# Substitutions in a minibinder against a Prosthecobacter zinc-binding protein

The target is a zinc-binding domain-containing protein from Prosthecobacter.

Target sequence: MAACTQFTCSHCGFKVDAWSDGNPYLTDRDGKRHFFYHPGDYWEPRAFYQQQTGCDEVREDEYLAFWKERGGNEGDWLCLQCGRQTRRDPKRDRMRCTGCSKPKLRNTNRLEGRTCPKCRKGIFRGEMTAIS

Starting binder: MSPRSEERVVDLREKDPERRLDALGRLADIAVEIEDNPEEVRELLRLLRRALSPDDWREFVRRLEARPAFRGLDADAIR

Structure prediction before any mutation:
Amino acid sequence: MAACTQFTCSHCGFKVDAWSDGNPYLTDRDGKRHFFYHPGDYWEPRAFYQQQTGCDEVREDEYLAFWKERGGNEGDWLCLQCGRQTRRDPKRDRMRCTGCSKPKLRNTNRLEGRTCPKCRKGIFRGEMTAIS
Amino acid sequence: MSPRSEERVVDLREKDPERRLDALGRLADIAVEIEDNPEEVRELLRLLRRALSPDDWREFVRRLEARPAFRGLDADAIR
């Protein structure tokens, strides 16, 4: 399962949604990222693996190795300088804001108690708002 | 726009009484989907215990206990 936490600034009401699973993906042979979300995140990536390798059966050890080679997670990131949001895999992507170019990205799942970048007066408080 | 399908997402802030009851049933469906993973079930139940009102928690537990996999659930042990 995946949970959504909504963070709200205590002063200006700016809101940021954070999903606990982020945006997990497997990369195809052309380098394109294919994303998998609950509840399909058990079956769909296994079907993708079979399509990519031609295997009739999913051997768990080979499937896990495929994830290590081709897999990642594009987290959701908030720029602490300007408040823009972006998706990045910190293991593979440049970690700079798409708007202001500052290296001040913070994972949206770790916003509890942080200063709001929009007003710089309030702090974020999270509430679980959805389950998938 | 969320990349997740709306039919696959249970909104915990639903205010309409009928849709809230439906949402509690769908949360029980999610628990059944993950029933063979005890750690994930425990995490789901802990999250819901904290997020749901006391009345919604009791109704959720009632619906969950009606499912064969969750007969005998000790809801009072969930923190």

All structures and outcomes here are computed, so every statement about binding is a prediction rather than a measurement.

## Step 1

Binder Arg4 to Leu, with Arg8 to His, ranks lower than the starting design, which remains the incumbent. From its loop, Arg4 lies against the target's Trp19 and Tyr37, forms a salt bridge with Asp21 and hydrogen-bonds to the Gly22 backbone. Leucine, shorter and uncharged, holds none of these. His8 preserves the contacts with target Pro39 and Ser132, so position 4 is the likelier cause.

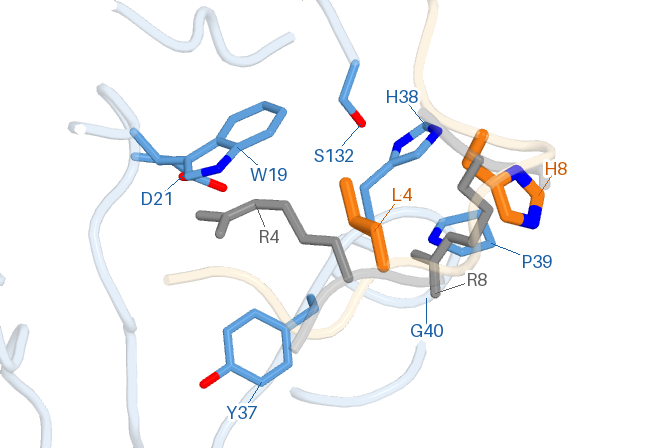
Arg4 to Leu and Arg8 to His near target Trp19, Asp21, Tyr37 and Pro39, with old side chains gray, new ones orange and target residues blue. Only one of the repeated predictions is pictured each time, with dashes for its possible hydrogen bonds; a bond that most other predictions lack is treated as absent in the text.

## Step 2

Pairing Arg8 to His with Arg13 to Glu is predicted to diminish binding. His8 again keeps its contacts. In the binder's loop, Glu13 still touches target Thr129 but loses arginine's hydrogen bond to Gln6, and binder Ile30 leaves target Ser132. The missing bond may matter, though a cost from histidine cannot be excluded.

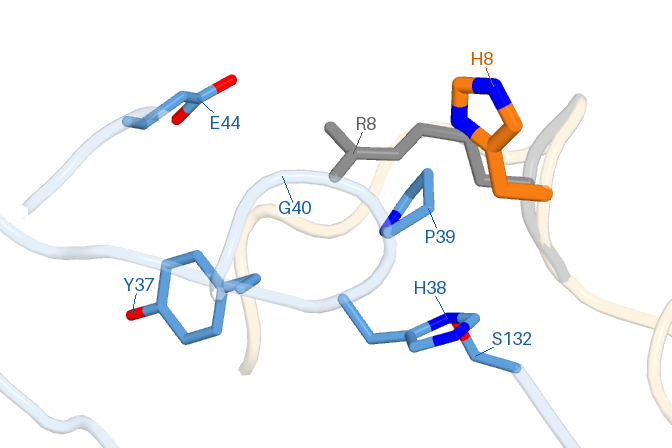
Arg8 to His beside target Tyr37, Pro39 and Ser132.

## Step 3

Arg42 to Glu and Glu43 to Leu, in the binder's second helix, leave the ranking essentially unchanged and are not kept. Position 42 has no consistent target contact with either charge. Leu43 rests against target Met1 as the glutamate did, and binder Glu40 now does too.

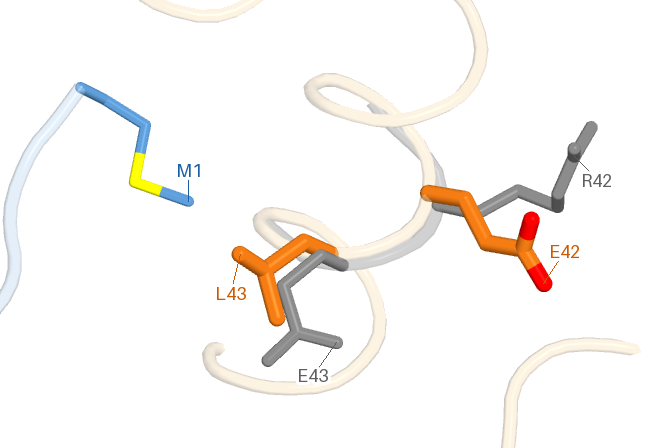
Arg42 to Glu and Glu43 to Leu, with target Met1.

## Step 4

The calculation strongly disfavors Val10 to Leu with Glu33 to Thr. The binder's loop retains its backbone hydrogen bond from position 10 to target Ile131. In the first helix, Thr33 gives up only glancing contact with target His38 and Pro39, while binder Leu48 replaces Leu44 against Ile131. That exchange suggests shifted packing, but the contacts do not explain so large a drop.

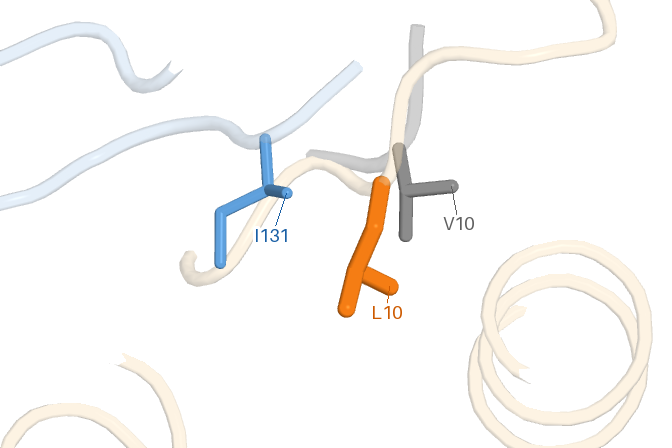
Val10 to Leu next to target Ile131.

## Step 5

Binder Met1 to Gly and Pro3 to Gly together rank higher, giving a new incumbent. The methionine had no stable partner, and the proline lay against target Tyr37. Now the backbone of Gly1 hydrogen-bonds to target Asp21 and Gly22, that of Gly3 to Asn23, and the intervening Ser2 bonds to Asn23 and Asp76. Arg4 releases Gly22. Glycine's flexibility and lack of a side chain probably let the main chain settle onto this polar patch, although neither substitution can be credited alone.

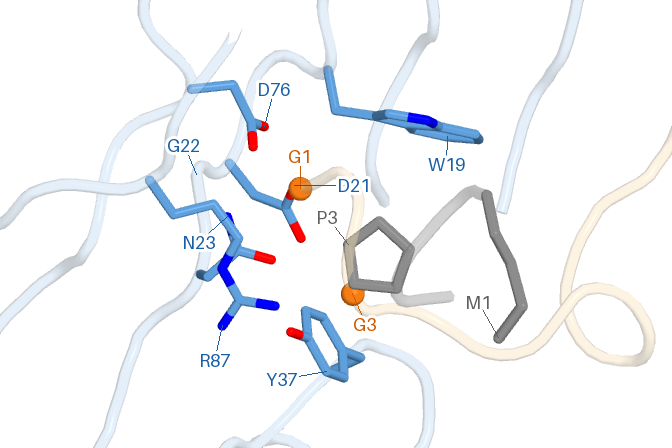
Met1 to Gly and Pro3 to Gly near target Asp21, Gly22, Asn23 and Asp76, with the old binder laid onto the new pose.

## Step 6

Leu12 to Ile, combined with Glu33 to Ile, is expected to hurt, and the incumbent stands. The binder's loop residue Leu12 spans the target strand from Met128 to Ile131 and makes a backbone hydrogen bond to Thr129. Isoleucine, which branches closer to the main chain, keeps that bond but no longer reaches Ile131. Position 33 touches target Pro39 either way, so the lost hydrophobic contact is the more plausible explanation.

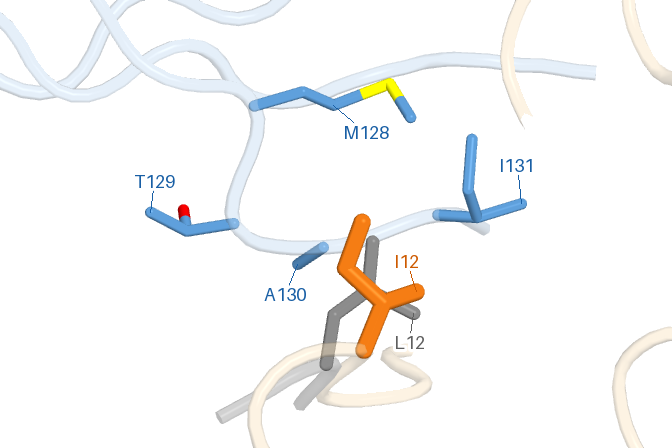
Leu12 to Ile along target Met128, Thr129, Ala130 and Ile131.

## Step 7

With Arg4 to Glu and Ile30 to Phe, the binder ranks far lower. Glu4 loses target Trp19 and puts a negative charge beside Asp21, turning a salt bridge into a likely repulsion. Binder Ser2 gains a side-chain bond to Asn23, but the backbone bonds from Ser2 to Asp76 and from Arg8 to Ser132 disappear. In the first helix, Phe30 meets target Ile131 and Ser132 as isoleucine did, leaving charge reversal the leading suspect.

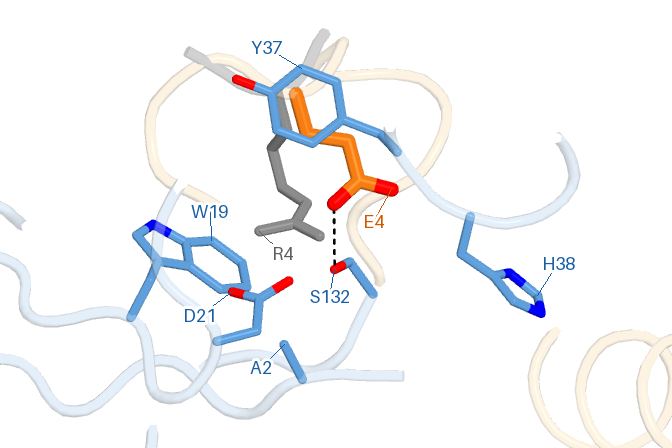
Arg4 to Glu near target Trp19, Asp21 and Tyr37.

## Step 8

Arg4 to Phe plus Leu44 to Arg is predicted to diminish binding sharply. Phe4 touches target Tyr37 and Ser132 but loses Trp19 and the Asp21 salt bridge. In the second helix, Arg44 keeps target Met1 and gives up Ile131, a nonpolar partner poorly suited to a charge. Binder Ile30 also leaves Ile131 as Leu48 moves in, and the same backbone bonds break as in step 7. Either substitution could be costly.

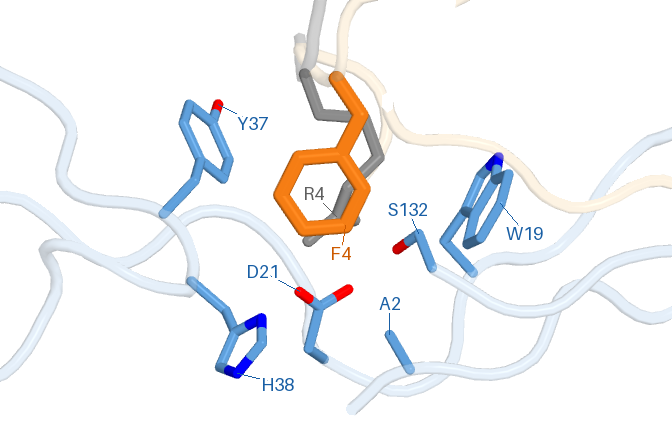
Arg4 to Phe beside target Trp19, Tyr37 and Ser132.

## Step 9

Ser2 to Lys with Arg4 to Leu is disfavored by the calculation. Lys2 reaches target Trp19 and forms a salt bridge with Asp76, but serine's hydrogen bonds go, along with those from binder Gly1 to Gly22 and Gly3 to Asn23. Leu4 retains only its contact with target Ser132. The new ion pair apparently cannot make up for the lost network and the Asp21 bridge.

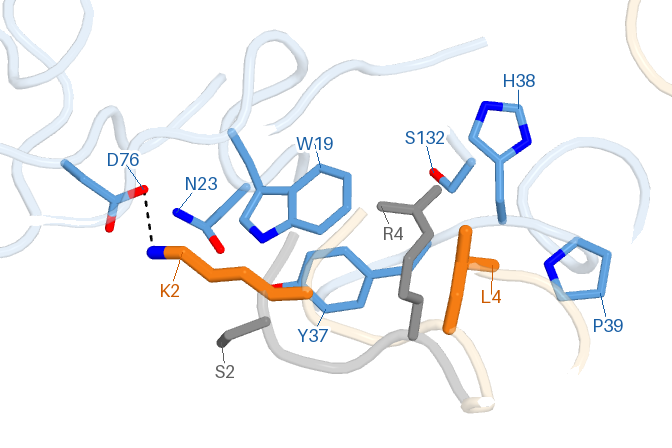
Ser2 to Lys and Arg4 to Leu near target Trp19, Asn23 and Asp76, with the old binder laid onto the new pose.

## Step 10

Leu12 to Val and Leu27 to Trp rank far below the incumbent. Like isoleucine, Val12 falls short of target Ile131. In the first helix, Trp27 keeps leucine's contact with Ile131, adds target Met1 and Ser132, and hydrogen-bonds to the Ser132 backbone. However, binder Ile30 loses Ile131 and Ser132, and Arg13 loses Gln6. The large ring may be displacing its neighbors, so a better-connected residue need not make a better design.

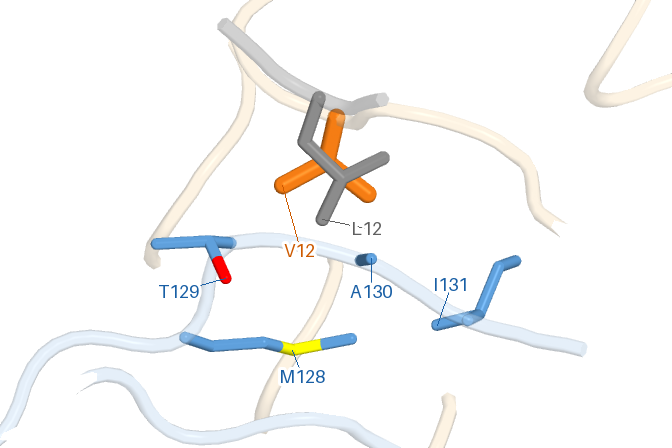
Leu12 to Val against the target strand from Met128 to Ile131.

## Step 11

Arg8 to Ser, together with Glu43 to Leu, is predicted to boost binding, and this variant becomes the incumbent. By this stage binder Arg8 touches target Pro39, bonds to the Tyr37 backbone and pairs with Glu44. Serine surrenders these, keeps the backbone bond to Ser132 and adds one through its hydroxyl. Binder Ile30 and Glu33 now engage target His38, perhaps because the smaller residue leaves room.

Leu43 keeps the contact with target Met1. It was part of the neutral pair in step 3, which points toward serine as the source of the gain without isolating it.

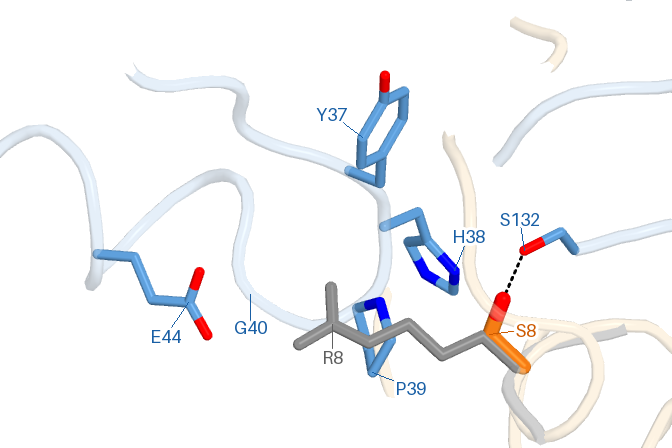
Arg8 to Ser near target Tyr37, His38, Pro39 and Ser132.

## Step 12

Gly1 to Gln and Arg13 to His rank lower. Gln1 touches target Trp19 and hydrogen-bonds to Asn23 and Asp76, but glycine's backbone bonds are lost and binder Ser2 loses those same two partners. His13 stays against target Thr129 and trades Gln6 for bonds to Glu127 and the Met128 backbone. The new side-chain interactions seem a poor exchange for the old arrangement.

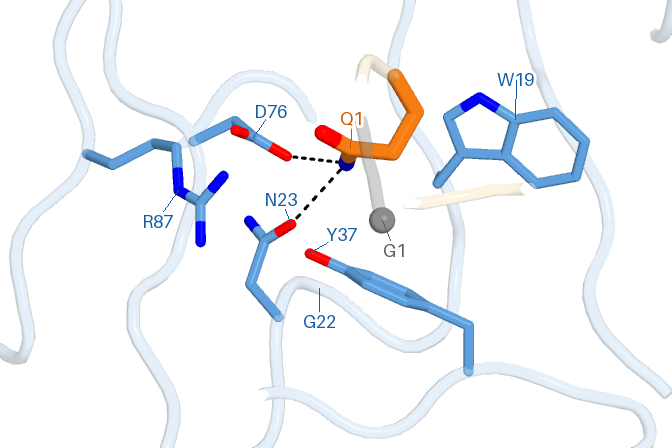
Gly1 to Gln near target Trp19, Asn23 and Asp76, with the old binder laid onto the new pose.

## Step 13

Asp11 to Asn with Leu12 to Asp is expected to hurt severely. The variant cannot be placed reliably on the target, so its contacts are unknown. Binder Asp11 only grazed target Thr129 and Ala130, whereas Leu12 covered the strand from Met128 to Ile131. A carboxylate on that largely nonpolar surface is the probable difficulty.

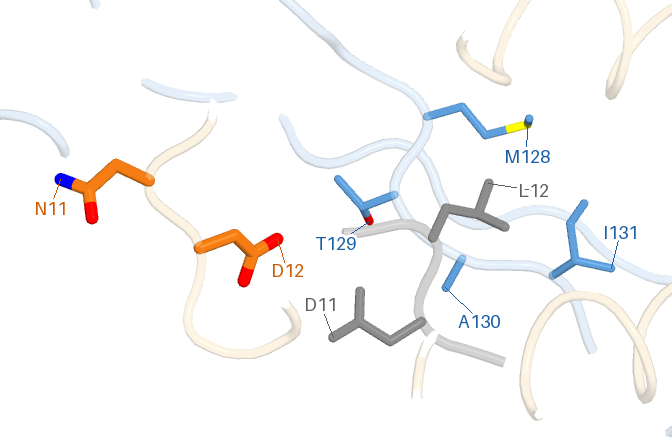
Asp11 to Asn and Leu12 to Asp by target Met128 to Ile131, with the variant laid onto the earlier design's pose.

## Step 14

The calculation disfavors Arg4 to Asn combined with Ile30 to Ser. Asn4 abandons arginine's partners, including target Trp19 and Asp21, for His38, whose backbone also bonds to binder Ser5. The smaller Ser30 loses isoleucine's contacts with target His38 and Ser132, and binder Ser2 lets go of Asn23 and Asp76. Both the missing charge and the reduced helix packing could contribute.

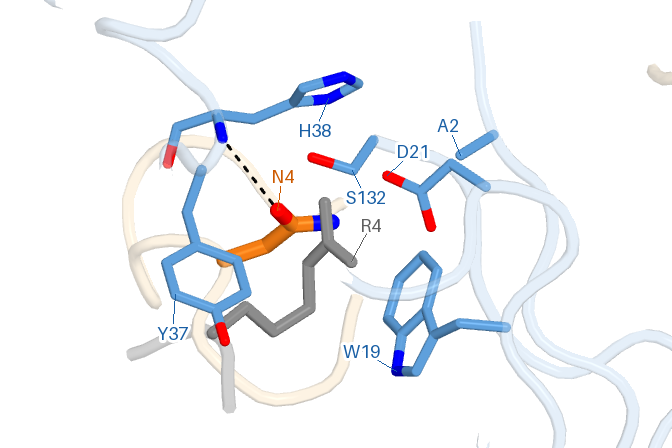
Arg4 to Asn among target Trp19, Asp21 and His38.

## Step 15

Arg4 to Lys and Ser5 to Asn rank higher, and both carry forward. Lysine drops target Tyr37 and the hydrogen bond to Ser132, but unlike the earlier replacements it preserves the Trp19 contact and Asp21 salt bridge. Asn5 bonds to the target's His38 backbone, where serine had no lasting partner. Binder Gly1 adds a backbone bond to Asp21, and Ile30 shifts from target His38 to Met1. Keeping the positive charge while adding polar contacts plausibly explains the gain.

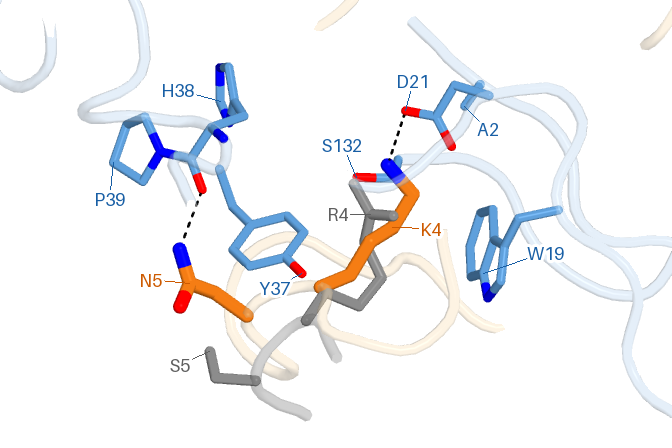
Arg4 to Lys and Ser5 to Asn near target Trp19, Asp21 and His38.

## Step 16

Gly3 to Ser with Leu44 to Met is strongly disfavored, so the incumbent stays. Ser3 touches target Tyr37 instead of bonding to Asn23, and bonds from binder Gly1, Ser2 and Asn5 are lost too. Even a small side chain may upset this loop's conformation. Met44 retains target Met1 and Ile131, but binder Leu48 and Ala51 also come into contact, so altered helix packing may share the responsibility.

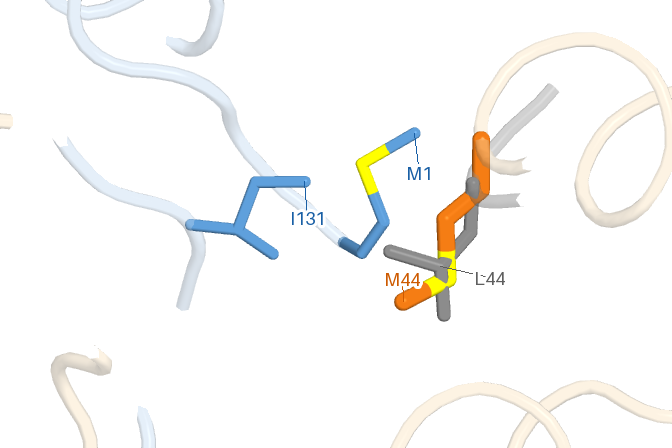
Leu44 to Met against target Met1 and Ile131.

## What the target wants

The best design comes from step 15 and ranks far higher than the start, with a confidently predicted interface. It combines Met1 to Gly, Pro3 to Gly, Arg4 to Lys, Ser5 to Asn, Arg8 to Ser and Glu43 to Leu.

Final binder: GSGKNEESVVDLREKDPERRLDALGRLADIAVEIEDNPEEVRLLLRLLRRALSPDDWREFVRRLEARPAFRGLDADAIR

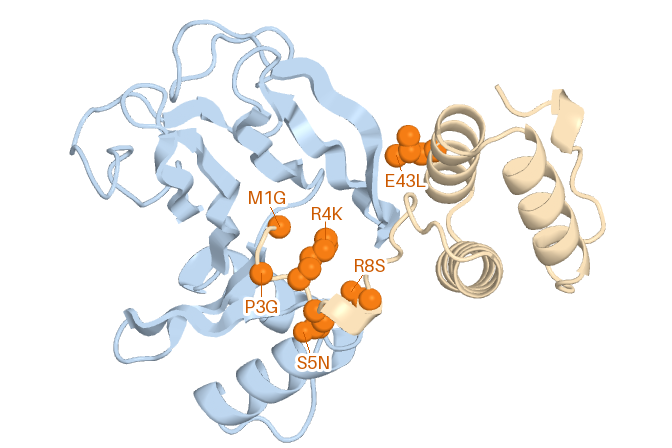
The final complex, with the target pale blue, the binder pale orange and side chains that differ from the start as orange spheres.

The predictions favor a small, flexible binder N-terminus, Gly1, Ser2 and Gly3, whose backbone bonds to target Asp21, Gly22, Asn23 and Asp76. Position 4 does best with a long, positive side chain that lies against target Trp19 and pairs with Asp21. Compact polar residues suit positions 5 and 8, facing target His38 and Ser132.

Along the target's terminal strand, the favored binder has backbone bonds from Val10 and Leu12, a leucine at 12 that reaches Ile131, and Arg13 bonded to nearby Gln6. Aliphatic side chains at binder positions 27, 30, 43, 44 and 47 cover target Met1, Met128 and Ile131.

Since substitutions came in pairs, individual preferences remain inferences. With that caveat, the predictions argue against larger residues at binder positions 1 to 3, a neutral or acidic residue at 4, a beta-branched or acidic one at 12, added bulk at 27, and replacing Val10, Ile30 or Leu44.